Scientist: A phenylalanine on one strand of our target, a bacterial DUF2004 domain-containing protein, faces two helices of an 88-residue minibinder.

The target sequence is: MNLKSNNYPTIEYEKGEEIFLSPEEINSSFYFDVEEELTSNDEAMAIVASMIDEVDTLVEAAKDFLKNTLSNEENEYYGTVAYFMEFHRDEMDADTVLELFPSSNVDTITFIEMVDFLKMIRFGSLIDNKTNQQAFIMDLSFNPELTDELMVIYFNLEKQVFYVTHES

The starting binder is: MRELMKEVVKYKKELAKGGMRRTKIFIAADSLARFVEEKGLEGKIKDEEEYRRAAKRFVELLKERAGEGLSKALEEILREIEEELLRR

Backbone model:
């Protein structure tokens, strides 16, 4: 079957089989994956097609969410997001930091400014274990060649961020 | 090398139980496939049995290095896979 996507119409899948595609396979900058439970469901796959067509908007929404998180130390995700930024700016070796943030004054770059350097390297859909509902997941990295650390963003079907975590 | 990637991804639940995240599994599988192509080693993995054997060995090596950063682990694992393939 073909994904009924305007921007990714050549993506093929079999019902009941997971989707797992590399950036090269879909001519993108990100890995794309969908759980097998969702590929069996035509309504779920229509939502997948709609969401991937808007993925650039979702990236900007994720970045806005992270900046807002970093602007408010009372935010429940502040510690998680701030540590992720601290790791990449203050704990990695100096040569790596310069490579991650090449056009910046790395001595003074703020955590909020760092958010703009994040790149989406994975976009996918799954059944969220907490809500038992279809959700979307986005992995952001400063550079997957230089760091194994990922900022992971979950979206509901209304395109709202509802969970953020740091994964190694 | 799509088939080699598929064989690795069959171990995703096993790797996940060892703490390896789904994106990392995809990166690892893709890295193996690209490495084999870049080194011109496709001739050493010619059929479905060879894909399964290579994937199983790769997964074993990933598990042995659980807890290491994936980038460092892959550098060493891929070198070992290359050596094993060249001996065949």
């Amino acid at each position: 079957m073909n994904l009924k996507s305007n921007n990714y119409p050549t993506i093929e899948y079999e019902k009941g089989e997971e989707i797992f595609l590399s950036p090269e396979e879909i001519n993108s900058s990100f890995y794309f994956d969908v759980e097998e439970e969702l590929t069996s469901n035509d309504e779920a796959m229509a939502i997948v097609a709609s969401m991937i067509d808007e993925v650039d908007t979702l990236v900007e929404a994720a970045k806005d969410f992270l900046k807002n998180t970093l602007s408010n130390e009372e935010n429940e995700y502040y510690g998680t997001v701030a540590y992720f930024m601290e790791f990449h700016r203050d704990e990695m070796d100096a040569d790596t930091v310069l490579e991650l943030f090449p056009s910046s004054n790395v001595d003074t770059i703020t955590f909020i400014e760092m958010v703009d350097f994040l790149k989406m390297i994975r976009f996918g859909s799954l059944i969220d274990n907490k809500t038992n509902q279809q959700a979307f997941i986005m992995d952001l990295s400063f550079n997957p060649e230089l760091t194994d650390e990922l900022m992971v963003i979950y979206f509901n079907l209304e395109k709202q961020v509802f969970y953020v975590t740091h994964e190694s | 090398m799509r088939e080699l990637m598929k064989e690795v991804v069959k171990y995703k639940k096993e790797l996940a139980k060892g703490g390896m995240r789904r994106t990392k599994i995809f990166i690892a599988a893709d890295s193996l496939a690209r490495f084999v192509e870049e080194k011109g080693l496709e001739g050493k993995i010619k059929d479905e049995e060879e894909y399964r054997r290579a994937a199983k060995r790769f997964v074993e090596l990933l598990k042995e290095r659980a807890g290491e950063g994936l980038s460092k682990a892959l550098e060493e694992i891929l070198r070992e896979i290359e050596e094993e393939l060249l001996r065949r």

How do they meet?

Colleague: That residue is target Phe20, surrounded by binder Arg2, Met5, Val9 and Phe26. The binder's second helix also lies against target Tyr31, and its fourth reaches target Asp148. All the structures and outcomes here are computed, and none is a laboratory measurement.

Scientist: With that as the working design, what does mutating binder arginine 2 to glutamate do?

Colleague: The predicted effect is strongly negative. In the first helix, Arg2 forms a salt bridge with target Glu25, rests against target Phe20 and hydrogen-bonds to its backbone. Glutamate loses all this and puts a negative charge beside Glu25, probably turning attraction into repulsion. Arg2 stays.

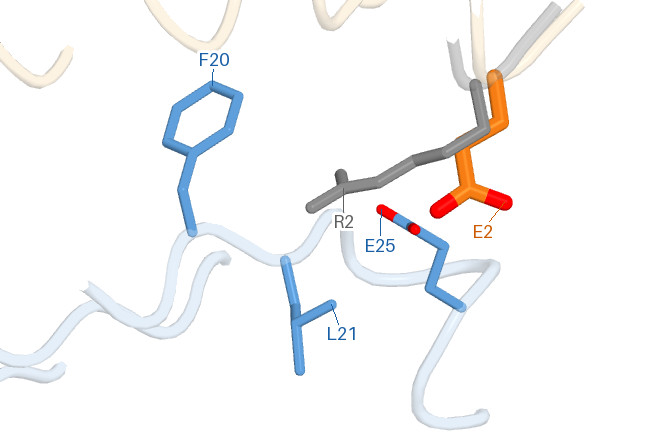
Binder arginine 2 to glutamate, with the old side chain in gray, the new one in orange, and target Phe20, Leu21 and Glu25 in blue. In every panel, a dashed line is a polar contact in that particular model; the discussion ignores those that don't recur across predictions.

Scientist: What about isoleucine 27 to leucine, alanine 29 to glutamate, aspartate 30 to serine and serine 71 to alanine?

Colleague: That variant scores far below the working design and is dropped. Binder Ile27 and Asp30 normally touch target Tyr31, with Asp30 hydrogen-bonding to it, while binder Ser71 hydrogen-bonds to target Asp148. Ala29 has no steady partner. Disturbing both patches may explain the decline, but the variant cannot be placed reliably, so its contacts are unknown.

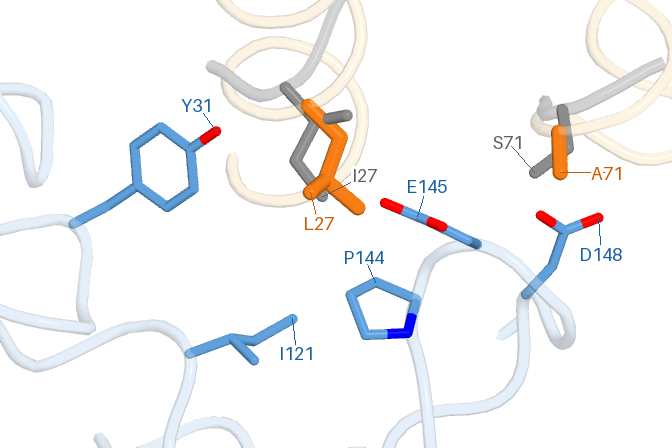
Binder isoleucine 27 to leucine and serine 71 to alanine, with target Tyr31, Ile121 and Asp148.

Scientist: And glutamate 37 to arginine?

Colleague: By the model, it is more likely to bind. Glutamate at this second-helix position has no steady target contact, whereas arginine forms a salt bridge with target Glu24. A long, positive side chain seems to suit that acidic helix. Arg37 joins the working design.

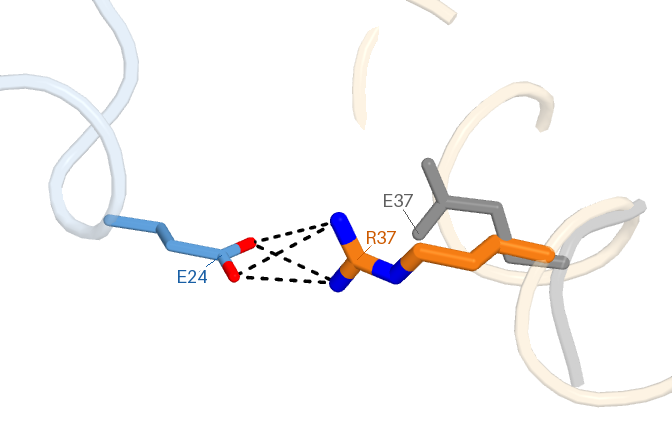
Binder glutamate 37 to arginine, with target Glu24.

Scientist: How does phenylalanine 26 to arginine fare?

Colleague: It scores far below the working design. Binder Phe26 lies against target Phe20 and Asp33. Arginine still touches Phe20, meets target Ser22 and Tyr31, and pairs with target Glu25. However, binder Met5 leaves Phe20, and binder Arg2 and Thr23 lose hydrogen bonds to target Phe20 and Arg122, respectively. The new pairing apparently comes at the expense of the surrounding fit, and Phe26 stays.

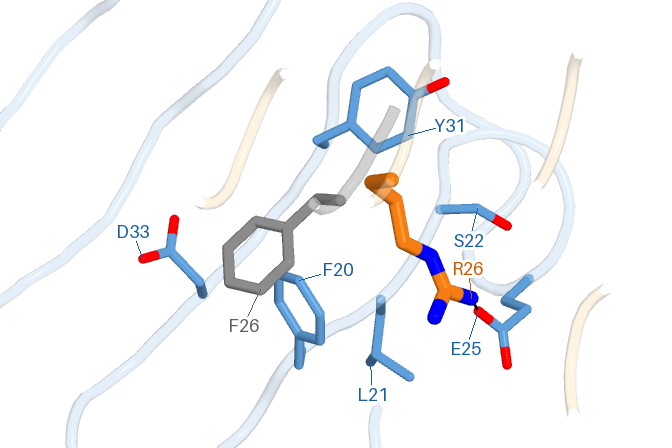
Binder phenylalanine 26 to arginine, with target Phe20, Glu25, Tyr31 and Asp33.

Scientist: What comes of threonine 23 to isoleucine with arginine 34 to tyrosine?

Colleague: The predicted effect is about neutral, and neither is kept. Binder Thr23 hydrogen-bonds to target Arg122 and Asp139. Isoleucine has no hydroxyl and instead leans on target Tyr31 and Arg122. Farther along the second helix, position 34 loses a glancing contact with target Glu24. Nonpolar packing may offset the lost hydrogen bonds, though the two mutations cannot be separated.

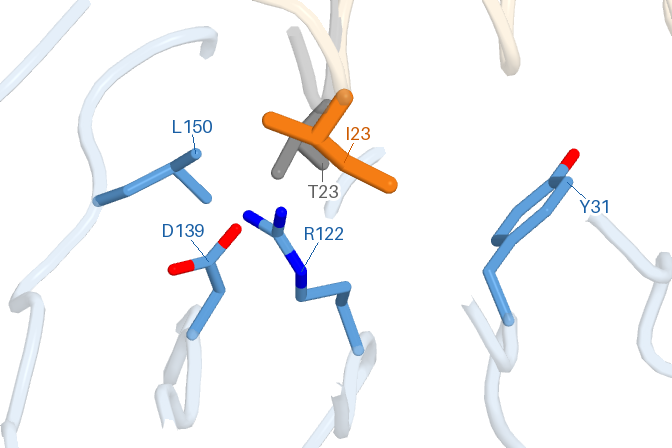
Binder threonine 23 to isoleucine, with target Tyr31, Arg122, Asp139 and Leu150.

Scientist: And glutamate 48 to proline?

Colleague: The model makes it much less likely to bind, so Glu48 stays. Neither residue has a steady target contact from this spot in the third helix. Elsewhere, binder Arg2 loses its hydrogen bond to target Phe20, and binder Met5 picks up target Ser22. Proline restricts the backbone and might shift the helices, but the contacts do not explain so large a drop.

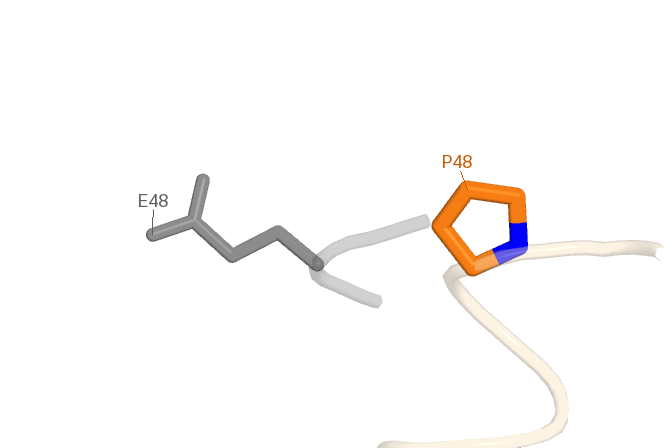
Binder glutamate 48 to proline, with the old binder laid onto the new pose and no target residue close enough to draw.

Scientist: What about its neighbour, aspartate 47 to asparagine?

Colleague: It scores about level with the working design. This loop position makes no lasting target contact in either form, so its charge seems to matter little. Asp47 remains.

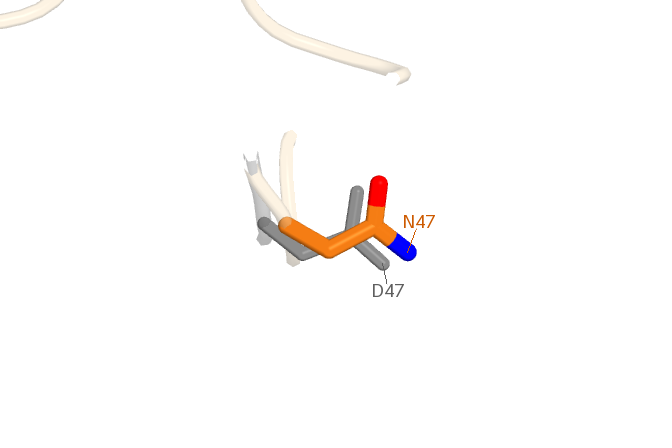
Binder aspartate 47 to asparagine, with no target residue near enough to show.

Scientist: Suppose we combine lysine 12 to arginine, phenylalanine 26 to glutamine, aspartate 30 to alanine and glycine 69 to glutamate?

Colleague: The predicted effect is strongly negative, and none carries forward. Binder Arg12 preserves the salt bridge to target Glu18. Binder Gln26 touches target Phe20 and Tyr31 but lacks an aromatic ring, Ala30 gives up the hydrogen bond to Tyr31, and Glu69 brings a like charge against target Asp148. Phe20 also loses its hydrogen bond from binder Arg2 and its contact with Met5. Any of these could contribute.

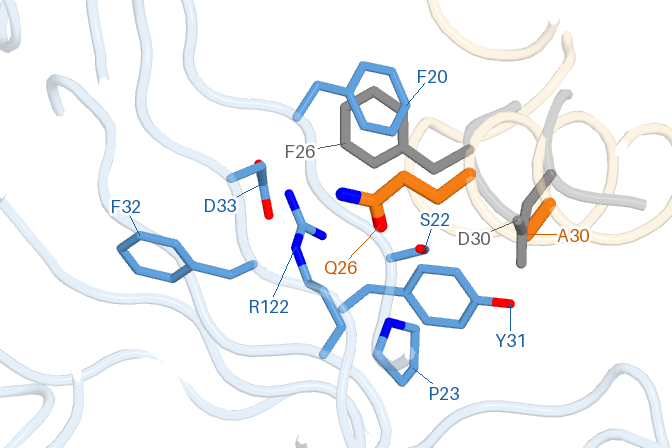
Binder phenylalanine 26 to glutamine and aspartate 30 to alanine, with target Phe20, Tyr31, Asp33 and Arg122.

Scientist: What happens with valine 9 to glutamate and serine 71 to alanine?

Colleague: The pair scores far below the working design and is set aside. No dependable arrangement of the complex emerges, so only the old contacts offer clues. A charge replaces the nonpolar group against target Phe20, and the hydroxyl that bonds to target Asp148 disappears. Either or both could be costly.

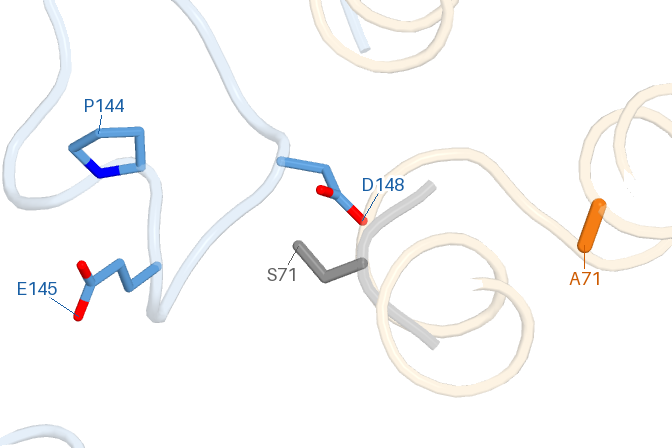
Binder serine 71 to alanine, with the variant laid onto the earlier design's pose beside target Pro144, Glu145 and Asp148.

Scientist: And arginine 21 to histidine with glutamate 68 to glutamine?

Colleague: This variant scores above the working design and replaces it. In the loop after the first helix, Arg21 forms a salt bridge with target Glu167. Histidine still touches Glu167 and hydrogen-bonds to target Asp139. Binder Lys12 also gains a salt bridge to target Glu36, while binder Arg22 loses one to target Glu18. Position 68 has no steady contact either way, which makes histidine the more obvious explanation, but its effect is not isolated.

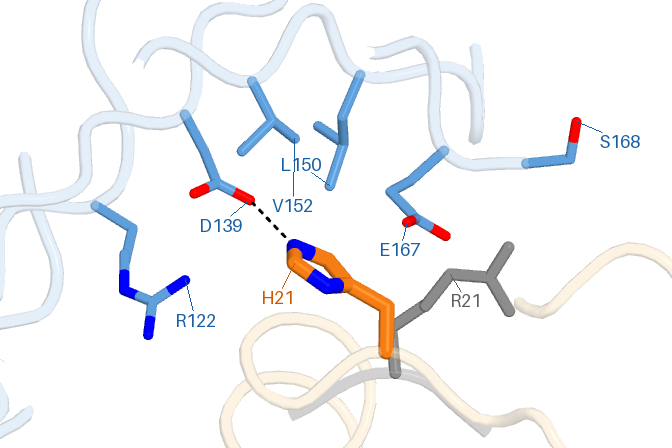
Binder arginine 21 to histidine, with target Asp139, Val152 and Glu167.

Scientist: What about histidine 21 to arginine, arginine 34 to glutamate, glycine 43 to glutamate and serine 71 to alanine?

Colleague: That combination is much less likely to bind, by the model, and is dropped. Binder Arg21 regains the salt bridge with target Glu167 but loses the hydrogen bond to target Asp139. Binder Ala71 only grazes target Asp148, where serine bonds through both backbone and side chain. Positions 34 and 43 have no steady partners, though extra negative charge may be unwelcome near such an acidic target.

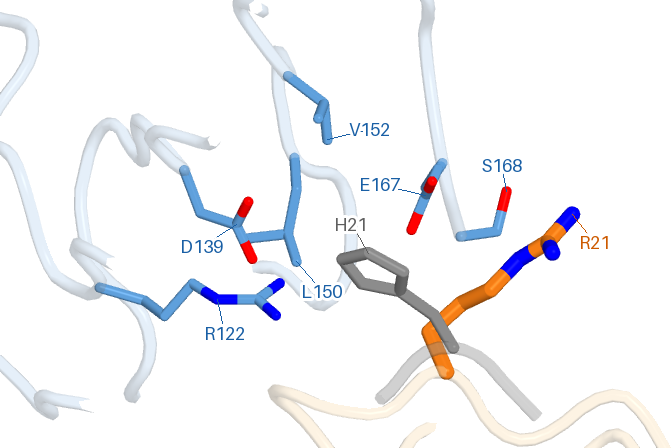
Binder histidine 21 to arginine, with target Arg122, Asp139 and Glu167.

Scientist: And valine 8 to leucine, glycine 18 to lysine, histidine 21 to arginine and glycine 43 to glutamate?

Colleague: It also scores far below the working design, which stands. Position 21 again loses its hydrogen bond to target Asp139, and binder Arg22 trades target Glu35 for Glu18. The other mutated positions make no steady target contact. Both variants that restore Arg21 fit a preference for histidine, but both also carry Glu43, so the cause remains open.

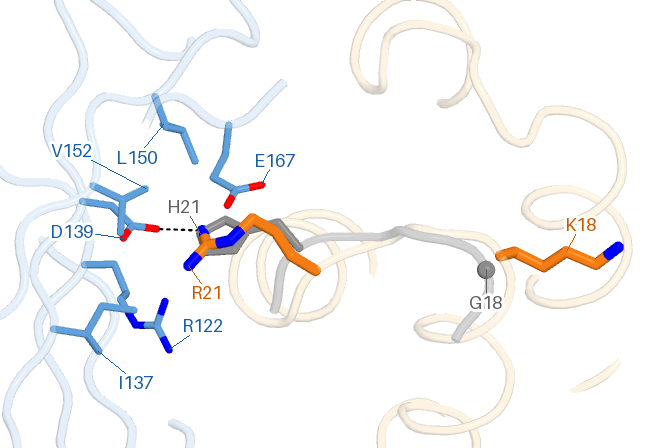
Binder histidine 21 to arginine and glycine 18 to lysine, with target Asp139, Val152 and Glu167.

Scientist: How about arginine 22 to proline, phenylalanine 35 to leucine, alanine 54 to valine and phenylalanine 58 to alanine?

Colleague: The predicted effect is positive, and all four enter the working design. Binder Arg22 forms salt bridges with target Asp33 and Glu35 but sits near the positive target Arg122. Proline merely brushes Arg122, removing that repulsion along with the bridges, and may suit the start of the second helix. Binder Lys13 now pairs with target Glu36 and Glu37, as Lys12 releases Glu36, and binder His21 settles against target Asp139. The other three mutations have no steady target contact and might adjust the binder's own packing. No single one can take the credit.

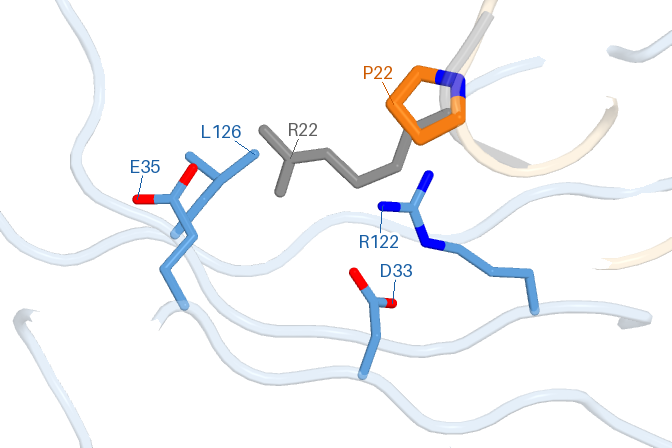
Binder arginine 22 to proline, with target Asp33, Glu35 and Arg122.

Scientist: What does methionine 5 to glutamate do?

Colleague: Binding becomes much less likely, by the model. Binder Met5 lies against target Phe20, whereas glutamate loses that contact and sits near the negative target Glu25. Binder Thr23 also loses its hydrogen bond to target Arg122. An acid seems poorly suited to a spot between an aromatic ring and another acid, and Met5 stays.

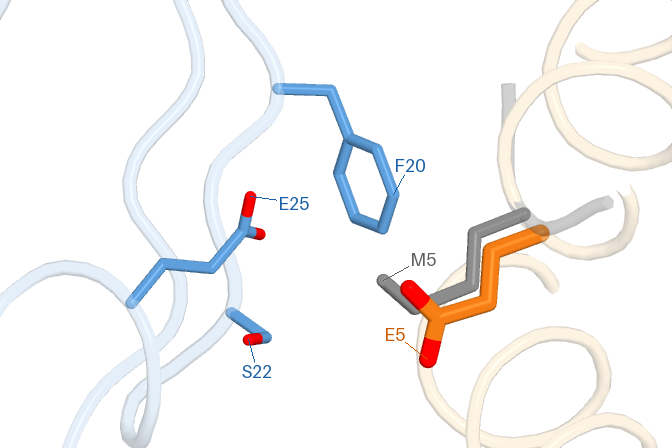
Binder methionine 5 to glutamate, with target Phe20, Ser22 and Glu25.

Scientist: And phenylalanine 26 to tyrosine?

Colleague: The prediction is essentially unchanged. Tyrosine keeps the ring against target Phe20, Tyr31 and Asp33 and adds a hydrogen bond to Asp33, but no longer touches target Arg122. Binder Lys13 also loses target Glu37. The shared ring probably does the useful work, and the working design retains Phe26.

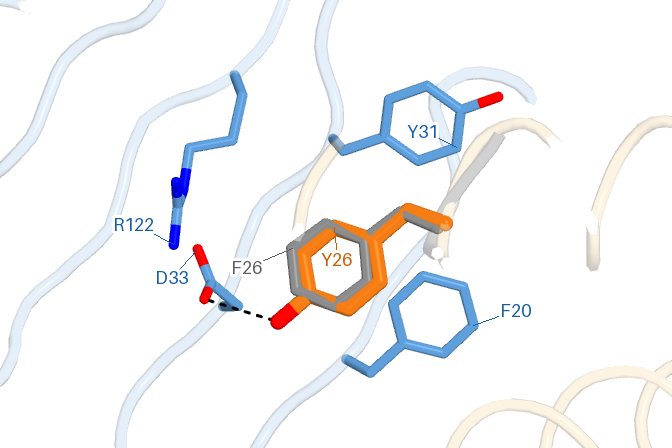
Binder phenylalanine 26 to tyrosine, with target Phe20, Tyr31, Asp33 and Arg122.

Scientist: What about valine 9 to leucine with isoleucine 27 to methionine?

Colleague: It scores far below the working design and is not kept. Binder Leu9 still meets target Phe20, and binder Met27 still meets target Tyr31, so their own contacts do not explain the drop. Others shift, with binder Phe26 leaving target Arg122 and binder Lys13 losing target Glu37. The original side chains, which branch close to the backbone, may fit better at one or both positions.

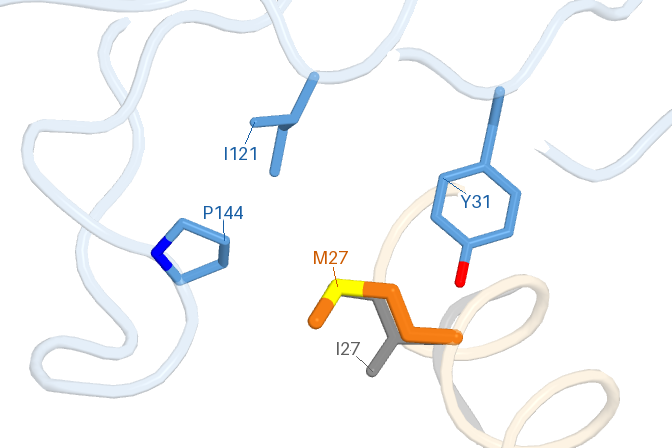
Binder isoleucine 27 to methionine, with target Tyr31, Ile121 and Pro144.

Scientist: Which design comes out best overall?

Colleague: The one carrying His21, Pro22, Leu35, Arg37, Val54, Ala58 and Gln68. It scores far above the starting binder, and its interface is predicted with confidence.

Its sequence is: MRELMKEVVKYKKELAKGGMHPTKIFIAADSLARLVREKGLEGKIKDEEEYRRVAKRAVELLKERAGQGLSKALEEILREIEEELLRR

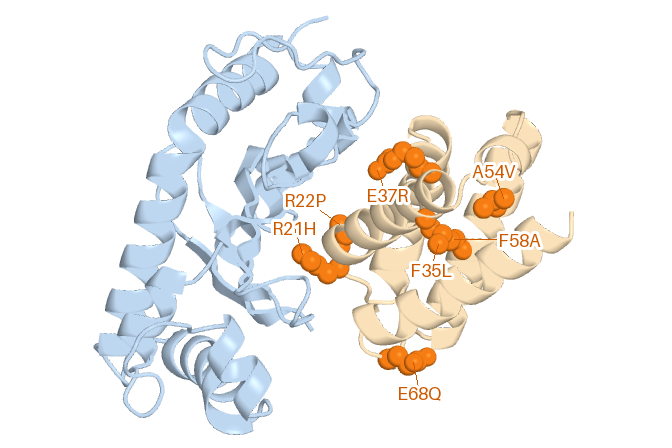
The whole final complex, with the target in pale blue, the binder in pale orange and the side chains that differ from the start as orange spheres.

Scientist: So what does this target want from a binder?

Colleague: The predictions favor nonpolar cover for target Phe20 and Tyr31, supplied by binder Met5, Val9, Ile27 and an aromatic ring at 26, either phenylalanine or tyrosine. Around that patch, they favor positive side chains facing the target's acids: binder Arg2 for Glu25, Lys12 for Glu18, Lys13 for Glu36 and Glu37, and Arg37 for Glu24.

The favored design also makes hydrogen bonds from binder His21 and Thr23 to target Asp139, from binder Asp30 to target Tyr31, and from binder Ser71 to target Asp148. These positions change only in combinations, so their individual worth is less certain, and position 23 appears to tolerate isoleucine.

The predictions argue against acids at binder positions 2 and 5, arginine at 26 and proline at 48. More tentatively, they discourage removing the Ser71 hydroxyl or reshaping positions 9 and 27, even with other nonpolar residues.